A glutamate on one of the target's helices sits at the center of this binding site, where the backbone of a nanobody's CDR2 loop hydrogen-bonds to it. The target is a SAV-6107-like HEPN domain-containing protein from Streptomyces, and the binder is a 115-residue nanobody. Every structure and binding outcome here is computed, not measured.

Target: MRAEAPVHRWPDVGRMVDWRSADALVLTADSVLNRAVEAPPARELVEERSRRLRRGLGEWCEVFAGATHPGARALVRAGRRRVSRPEGGGGEENAWLVLRQVAALVRGFHDLAVRLRGHEGAESP

Starting nanobody: QVQLQESGGGLVQAGGSLRLSCAASGSVSDDSSFTWYRQAPGKQREWVATMIGLFLLKYASSVEGRFTLSRDNAKNTVYLQMNSLKPEDTAVYYCNLYNGGRQYWGQGTQVTVSS

The two are predicted to dock like this:
């Protein structure tokens, strides 16, 4: 069974990621996601969180850029679309919804990376 | 304006460990990069490792698996943990910060690995 598993290239997240900083960033993502969608915070906070979370999202896309697994590739494509979108588009409601999407992607990358770290970056069940 | 202070260098036997620190005074943005370089006598400066932005780490192949970057955001300090040191790691290690379109350099810290 294990000898027949597909060979997928995964990043060495233990080496590529400063985990104290990545964990702090996901707490920021969670603070966005835990807030009610109909109750955006002040515009200044949306802008601040957007800059930080987009920076981190771009870094996650780079971590997984060489991954060959289809799920990881899909996540990278989604992340790159959100990173390349210009800030300042649409109104405050649009910026808040986009921020929530960015936060969800950061959470998704973090979850995937934590799983790889727990399997020491090599084996899948 | 940013000033960088390296510390943690010294003399260590092959196989030993050292931790270098690079402390930044001043404002450092989220899109900055901290890089360690090293230069042995009579040789060109060599890239060692870079922390890009918030958490992304990259290493030269010569140190991969032996050196680890980390960061303490509260202290505005980046660390280079150097394990399994070899005599060829002997060099002056320099911290570089790329921040706001400018580069800043520390003074360097000597690492000497004896056989």
């Amino acid at each position: 069974m294990r000898a027949e598993a597909p060979v997928h290239r995964w990043p060495d997240v233990g080496r590529m990621v400063d985990w104290r900083s990545a964990d702090a960033l996901v707490l920021t993502a969670d603070s966005v996601l835990n807030r009610a969608v109909e109750a955006p915070p002040a515009r200044e906070l949306v802008e601040e969180r957007s800059r930080r979370l987009r920076r981190g999202l771009g870094e996650w896309c780079e971590v997984f850029a060489g991954a060959t697994h289809p799920g990881a590739r899909a996540l990278v494509r989604a992340g790159r679309r959100r990173v390349s979108r210009p800030e300042g588009g649409g109104g405050e409601e649009n910026a808040w919804l986009v921020l929530r999407q960015v936060a969800a992607l950061v959470r998704g990358f973090h979850d995937l990376a934590v799983r790889l770290r727990g399997h020491e970056g090599a084996e899948s069940p | 304006q940013v000033q960088l202070q390296e510390s943690g260098g010294g003399l260590v036997q092959a196989g030993g460990s050292l931790r270098l620190s690079c402390a930044a005074s001043g404002s450092v943005s989220d899109d900055s990069s901290f890089t360690w370089y090293r230069q042995a006598p009579g040789k060109q400066r060599e890239w060692v490792a870079t922390m890009i932005g918030l958490f992304l780490l990259k290493y030269a192949s010569s140190v991969e698996g032996r050196f680890t970057l980390s960061r303490d955001n509260a202290k505005n300090t980046v660390y280079l943990q150097m394990n399994s040191l070899k005599p060829e790691d002997t060099a002056v290690y320099y911290c570089n910060l790329y921040n706001g379109g400018r580069q800043y350099w520390g003074q360097g810290t000597q690492v000497t690995v004896s056989s």

Residues are numbered sequentially along each chain, not by an antibody scheme. Each design is compared with the parent, the best design so far.

## I52K

In the binder's CDR2, Ile52 only grazes that central glutamate, the target's Glu59. Is I52K a better binder than the starting design?

Yes, it is predicted to bind better. Lys52 forms a salt bridge with the target's Glu62, so the likely gain is a positive charge within reach of an acidic patch. This becomes the parent.

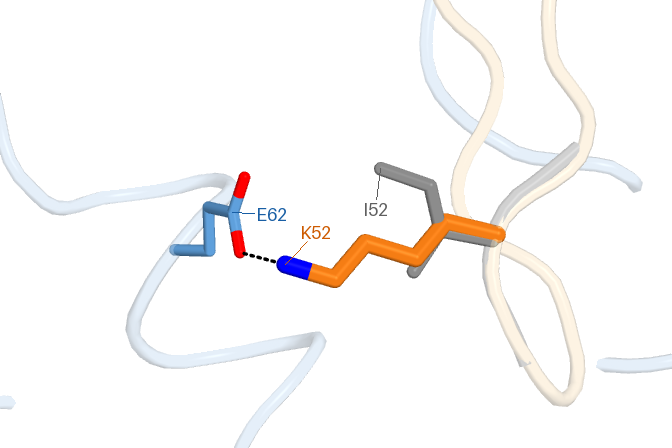
I52K beside Glu62, with the old side chain in gray, the new one in orange and target residues in blue. In every panel, a dashed line is a polar contact in that particular model; a bond that most other predictions lack is treated as absent in the text.

## D31E

The binder's Asp31, in CDR1, rests against the target's Arg55. Would D31E strengthen binding?

No, predicted binding stays about the same. Glu31 keeps both the charge and the contact, and its extra length seems to add nothing. The parent stays.

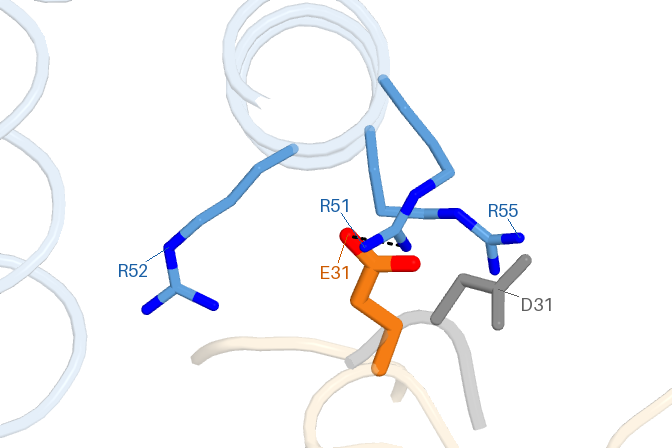
D31E near the target's Arg51, Arg52 and Arg55, with the old binder laid onto the new pose.

## D31N/L56P

Here Asp31 changes along with the binder's Leu56, which lies against the target's Glu59 and Glu62 and hydrogen-bonds to Glu59 through its backbone. Is D31N/L56P worth keeping?

No, predicted binding declines sharply, and no reliable pose emerges. Proline has no backbone NH to offer Glu59, and asparagine removes a charge beside Arg55. Either could be responsible.

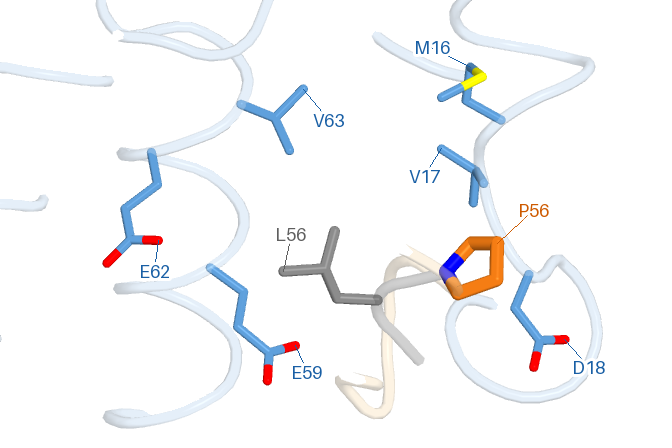
L56P among the target's Met16, Val17, Asp18, Glu59, Glu62 and Val63.

## L54W

In CDR2, Leu54 touches the target's Leu25, Arg52, Arg55 and Glu59, with backbone hydrogen bonds to Ser21 and Glu59. Is L54W a stronger binder?

No, it is modelled as weaker. Trp54 keeps nearly all those contacts, so they explain little. The large ring may simply fit less comfortably.

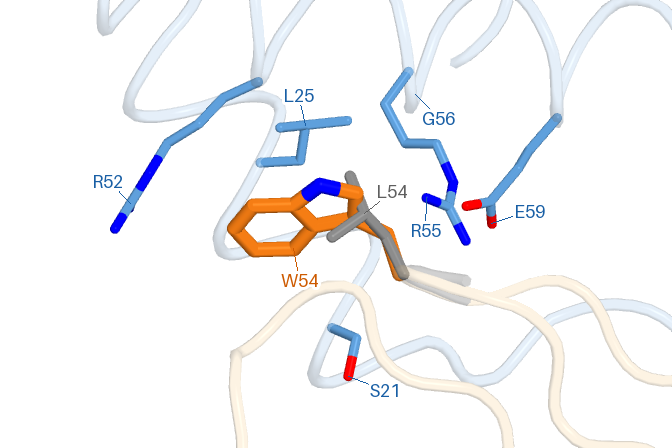
L54W among the target's Ser21, Leu25, Arg52, Arg55, Gly56 and Glu59.

## M51L/G53S

The binder's Met51 leans on the target's Asp18, while Gly53 just brushes Glu59. Is M51L/G53S an improvement?

No, it is predicted to be on par, and the parent stays. Ser53 hydrogen-bonds to Glu59 through backbone and side chain, while Leu51 largely leaves Asp18. The changes may cancel, or neither may matter much.

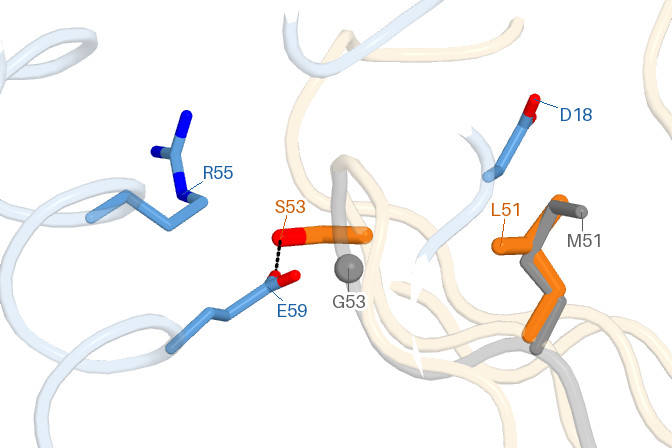
M51L/G53S near the target's Asp18, Arg55 and Glu59.

## D30N/F55L

In CDR1, Asp30 forms a salt bridge with the target's Arg52. In CDR2, Phe55 fills a pocket lined by the target's Val17, Asp18, Ser21, Ala22, Leu25, Gly56, Glu59 and Trp60. Suppose someone says D30N/F55L binds better: should we agree?

No, it is predicted to bind worse. Asn30 loses the salt bridge, and Leu55 keeps its backbone bonds but nestles only against Glu59 and Trp60. An underfilled pocket is a plausible cause, though the lost charge may contribute.

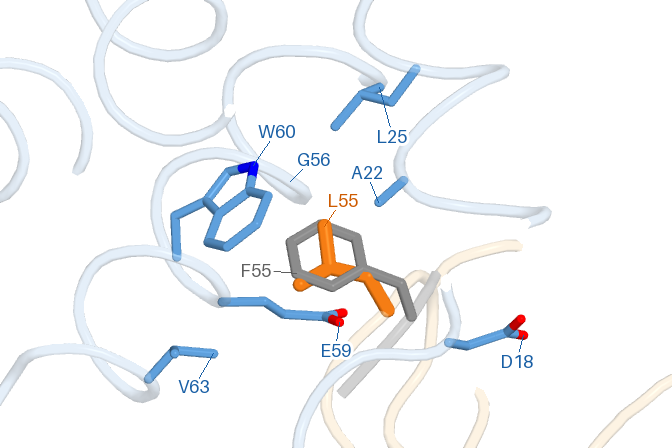
F55L among the target's Asp18, Ala22, Leu25, Gly56, Glu59, Trp60 and Val63.

## K52R

The parent's Lys52 pairs with the target's Glu62. Would K52R make binding stronger?

No, the prediction is about the same. Arginine makes the same salt bridge, suggesting that charge matters more than shape here. Lysine stays.

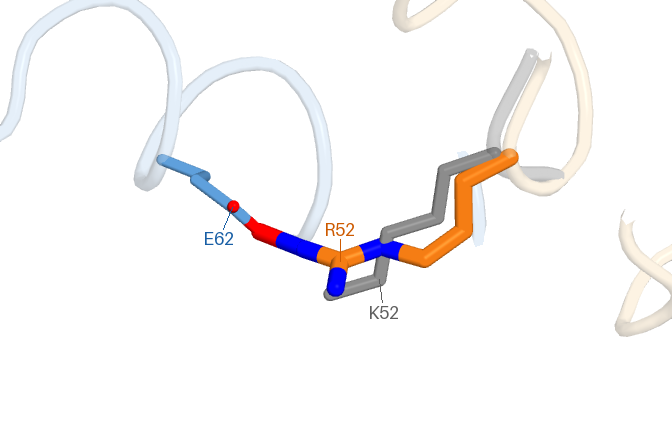
K52R beside the target's Glu62.

## L54I/L57T

Leu54, next to the target's Leu25 and Arg55, changes together with the binder's Leu57, which lies along the target's Met16, Val17 and Asp18 and bonds backbone to backbone with Met16. Is L54I/L57T worth adopting?

Not especially, as predicted binding barely changes. Ile54 adds contact with Gly56 but loses the Ser21 bond. Thr57 keeps the backbone pairing and trades nonpolar contact for hydrogen bonds to the main chain of Arg15 and Met16. The exchanges appear to even out.

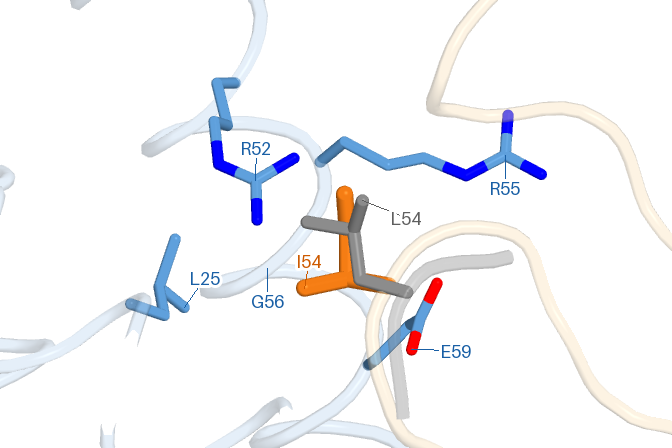
L54I among the target's Leu25, Arg52, Arg55, Gly56 and Glu59.

## L54D/L57R

The same binder leucines, one by the target's Leu25 and the other along its Met16 loop, now take charges. Is L54D/L57R stronger than the parent?

No, it is computed to be far weaker. Arg57 keeps the old contacts and adds hydrogen bonds to the loop's backbone. Asp54 gains a salt bridge with Arg55, but gives up its nonpolar contacts and sits near the like-charged Glu59. That makes Asp54 the likelier culprit, although it is not tested alone.

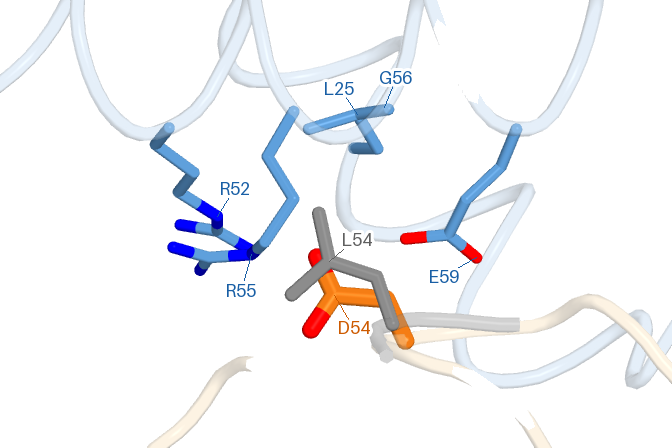
L54D among the target's Leu25, Arg52, Arg55, Gly56 and Glu59.

## L54I/L57P

Isoleucine again replaces Leu54 beside the target's Leu25, while proline replaces Leu57, the backbone partner of the target's Met16. Is L54I/L57P an improvement?

No, the prediction is a step backward. Pro57 makes no lasting contact, and the pose shifts, moving Ile54 toward Ala22 and Trp60. Since Ile54 is tolerated alongside Thr57, proline is the probable cause: it cannot donate a backbone hydrogen bond.

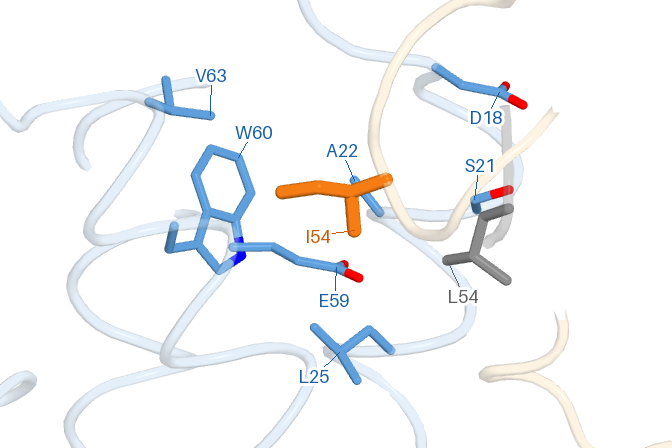
L54I near the target's Asp18, Ser21, Ala22, Leu25, Glu59, Trp60 and Val63, with the old binder laid onto the new pose.

## F55E

The binder's Phe55 occupies the pocket by the target's Leu25 and Trp60. Could F55E fairly be called a better binder?

No, it is predicted to bind far worse, and the model finds no convincing placement. Burying a carboxylate among nonpolar side chains, close to Asp18 and Glu59, is probably very costly.

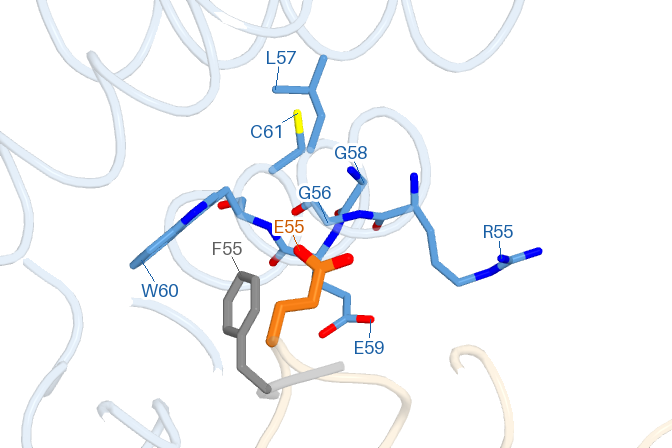
F55E laid onto the earlier design's pose, near the target's Arg55, Gly56, Glu59 and Trp60.

## L54V/Y98Q

Leu54 touches the target's Leu25, Arg52, Arg55 and Glu59, whereas the binder's Tyr98, in CDR3, has no consistent target contact. Would L54V/Y98Q strengthen binding?

Yes, predicted binding gets stronger, and this becomes the parent. Val54 keeps the backbone bonds and meets Gly56, though it leaves Arg52. The binder's Lys52 and Gly53 now engage Glu59, and Asp30 adds a backbone bond to Arg52. The smaller valine may let the loop settle closer. Gln98 stays off the target, but an indirect contribution cannot be excluded.

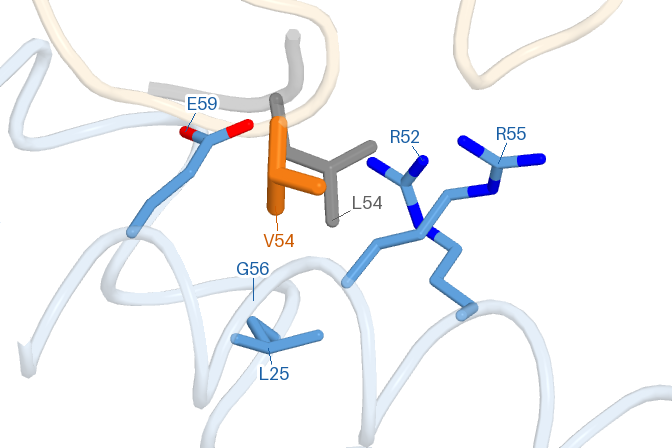
L54V among the target's Leu25, Arg52, Arg55, Gly56 and Glu59.

## D30P/G53E

The binder's Asp30 now holds the target's Arg52 by close contact, a salt bridge and a backbone hydrogen bond, while Gly53 bonds to Glu59 through its backbone. Is D30P/G53E worth keeping?

Yes, predicted binding improves, making this the parent. Pro30 retains only the backbone bond. Glu53 lies against Arg55, and its backbone bonds to both Arg52 and Glu59. The neighboring arginines may offset its closeness to Glu59's negative charge, and proline may stiffen CDR1, but their shares cannot be separated.

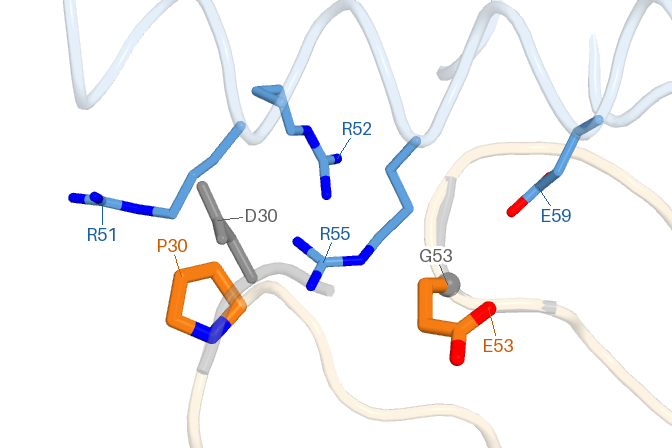
D30P/G53E near the target's Arg51, Arg52, Arg55 and Glu59.

## D31V/E53L

In this parent, Asp31 forms salt bridges with the target's Arg52 and Arg55, and Glu53 touches both arginines too. Is D31V/E53L a stronger binder?

No, it is predicted to be far weaker. Val31 hardly reaches Arg55, Leu53 keeps only the backbone bond to Glu59, and the binder's Pro30 and Val54 let go of Arg52. Removing both acids probably leaves this basic patch without partners.

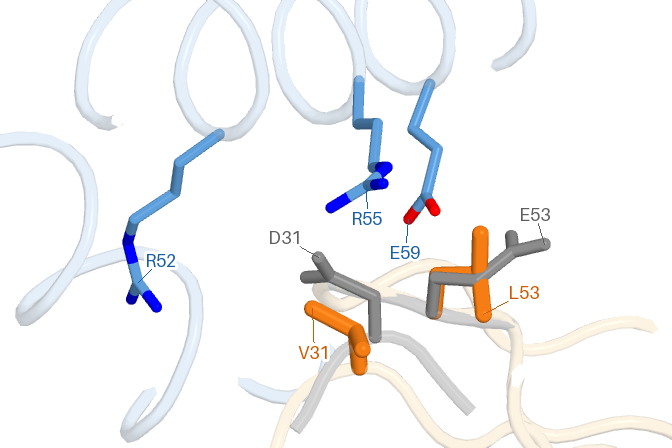
D31V/E53L near the target's Arg52, Arg55 and Glu59.

## E53D

The binder's Glu53 stretches along the target's Arg55 and bonds through its backbone to Arg52 and Glu59. Is E53D an improvement?

No, it is modelled as a step backward. Asp53 loses both arginines yet remains near Glu59, and Asp31 loses its bridge to Arg52. The shorter side chain apparently keeps the repulsion without the compensating reach.

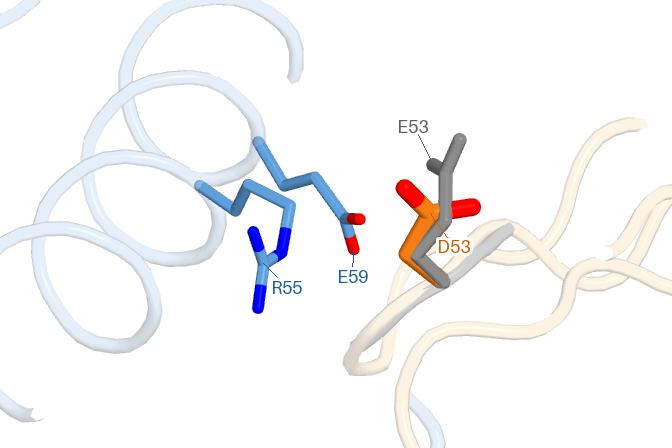
E53D beside the target's Arg55 and Glu59.

## F55W

The binder's Phe55 spans its pocket from the target's Val17 to Leu25, Gly56 and Trp60. Should we accept that F55W binds better?

No, it is predicted to bind far worse. Trp55 gains Asp18 and Val63 but loses Leu25 and Gly56, and the binder's Pro30, Glu53 and Val54 all lose Arg52. The larger ring seems to sit differently and unsettle its neighbors.

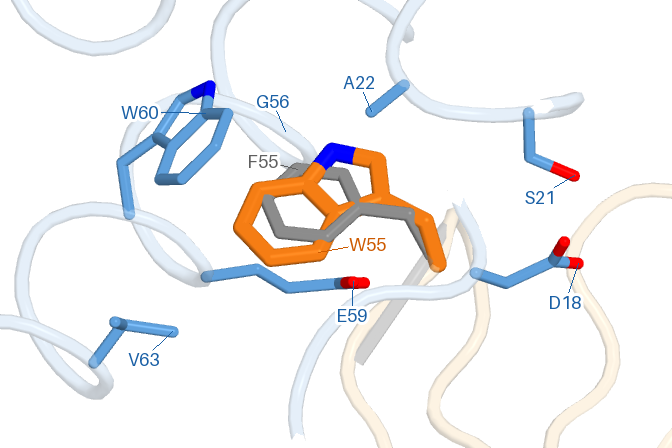
F55W among the target's Asp18, Ser21, Ala22, Gly56, Glu59, Trp60 and Val63.

## K52R/Y59S

The binder's Lys52 touches the target's Glu59 and pairs with Glu62, while the binder's Tyr59 only skims the target's Arg15. Would K52R/Y59S strengthen binding?

No, predicted binding weakens. The binder's Arg52 preserves lysine's contacts, and Ser59 has no lasting ones. K52R alone is neutral in an earlier parent, which casts suspicion on Y59S, though so faint a lost contact hardly explains the drop.

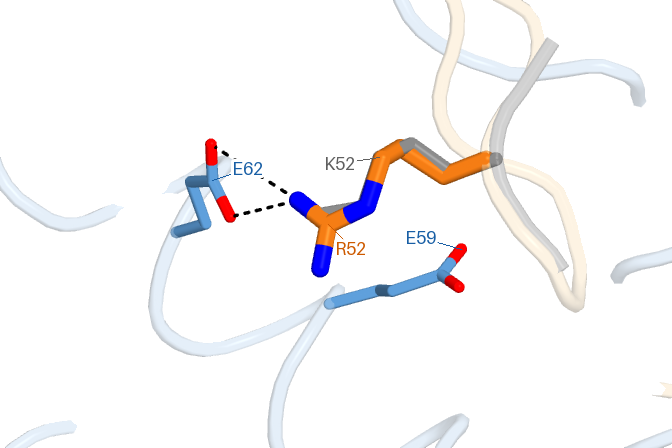
K52R beside the target's Glu59 and Glu62.

## What this target wants

The best design carries D30P/I52K/G53E/L54V/Y98Q. It is predicted to bind far better than the starting nanobody, with a confidently modelled interface.

Final nanobody: QVQLQESGGGLVQAGGSLRLSCAASGSVSPDSSFTWYRQAPGKQREWVATMKEVFLLKYASSVEGRFTLSRDNAKNTVYLQMNSLKPEDTAVYYCNLQNGGRQYWGQGTQVTVSS

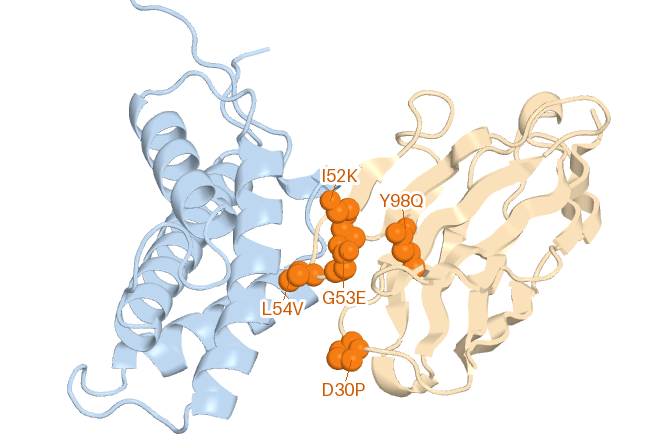
The final complex, with the target in pale blue, the binder in pale orange and side chains that differ from the start as orange spheres.

The predictions favor an interface carried by CDR2. Binder position 55 needs phenylalanine in the pocket by the target's Leu25 and Trp60, and position 54 does best with a compact nonpolar side chain such as valine. The backbone from 53 to 57 should stay free to hydrogen-bond with the target's Glu59, Asp18 and Met16.

Around that core, the models favor complementary charges: Asp31 and the long Glu53 facing the target's Arg52 and Arg55, and a positive residue at 52 facing Glu62. Proline is accommodated at 30. The binder's Lys58 and Glu64 also pair with Glu62 and Arg15, though neither is varied here.

The predictions argue against tryptophan or an acid at 54 or 55, and against shortening Glu53. On the evidence of paired substitutions, they also discourage leucine at 55, proline at 56 or 57, serine at 59, and removing the acids at 31 and 53 together.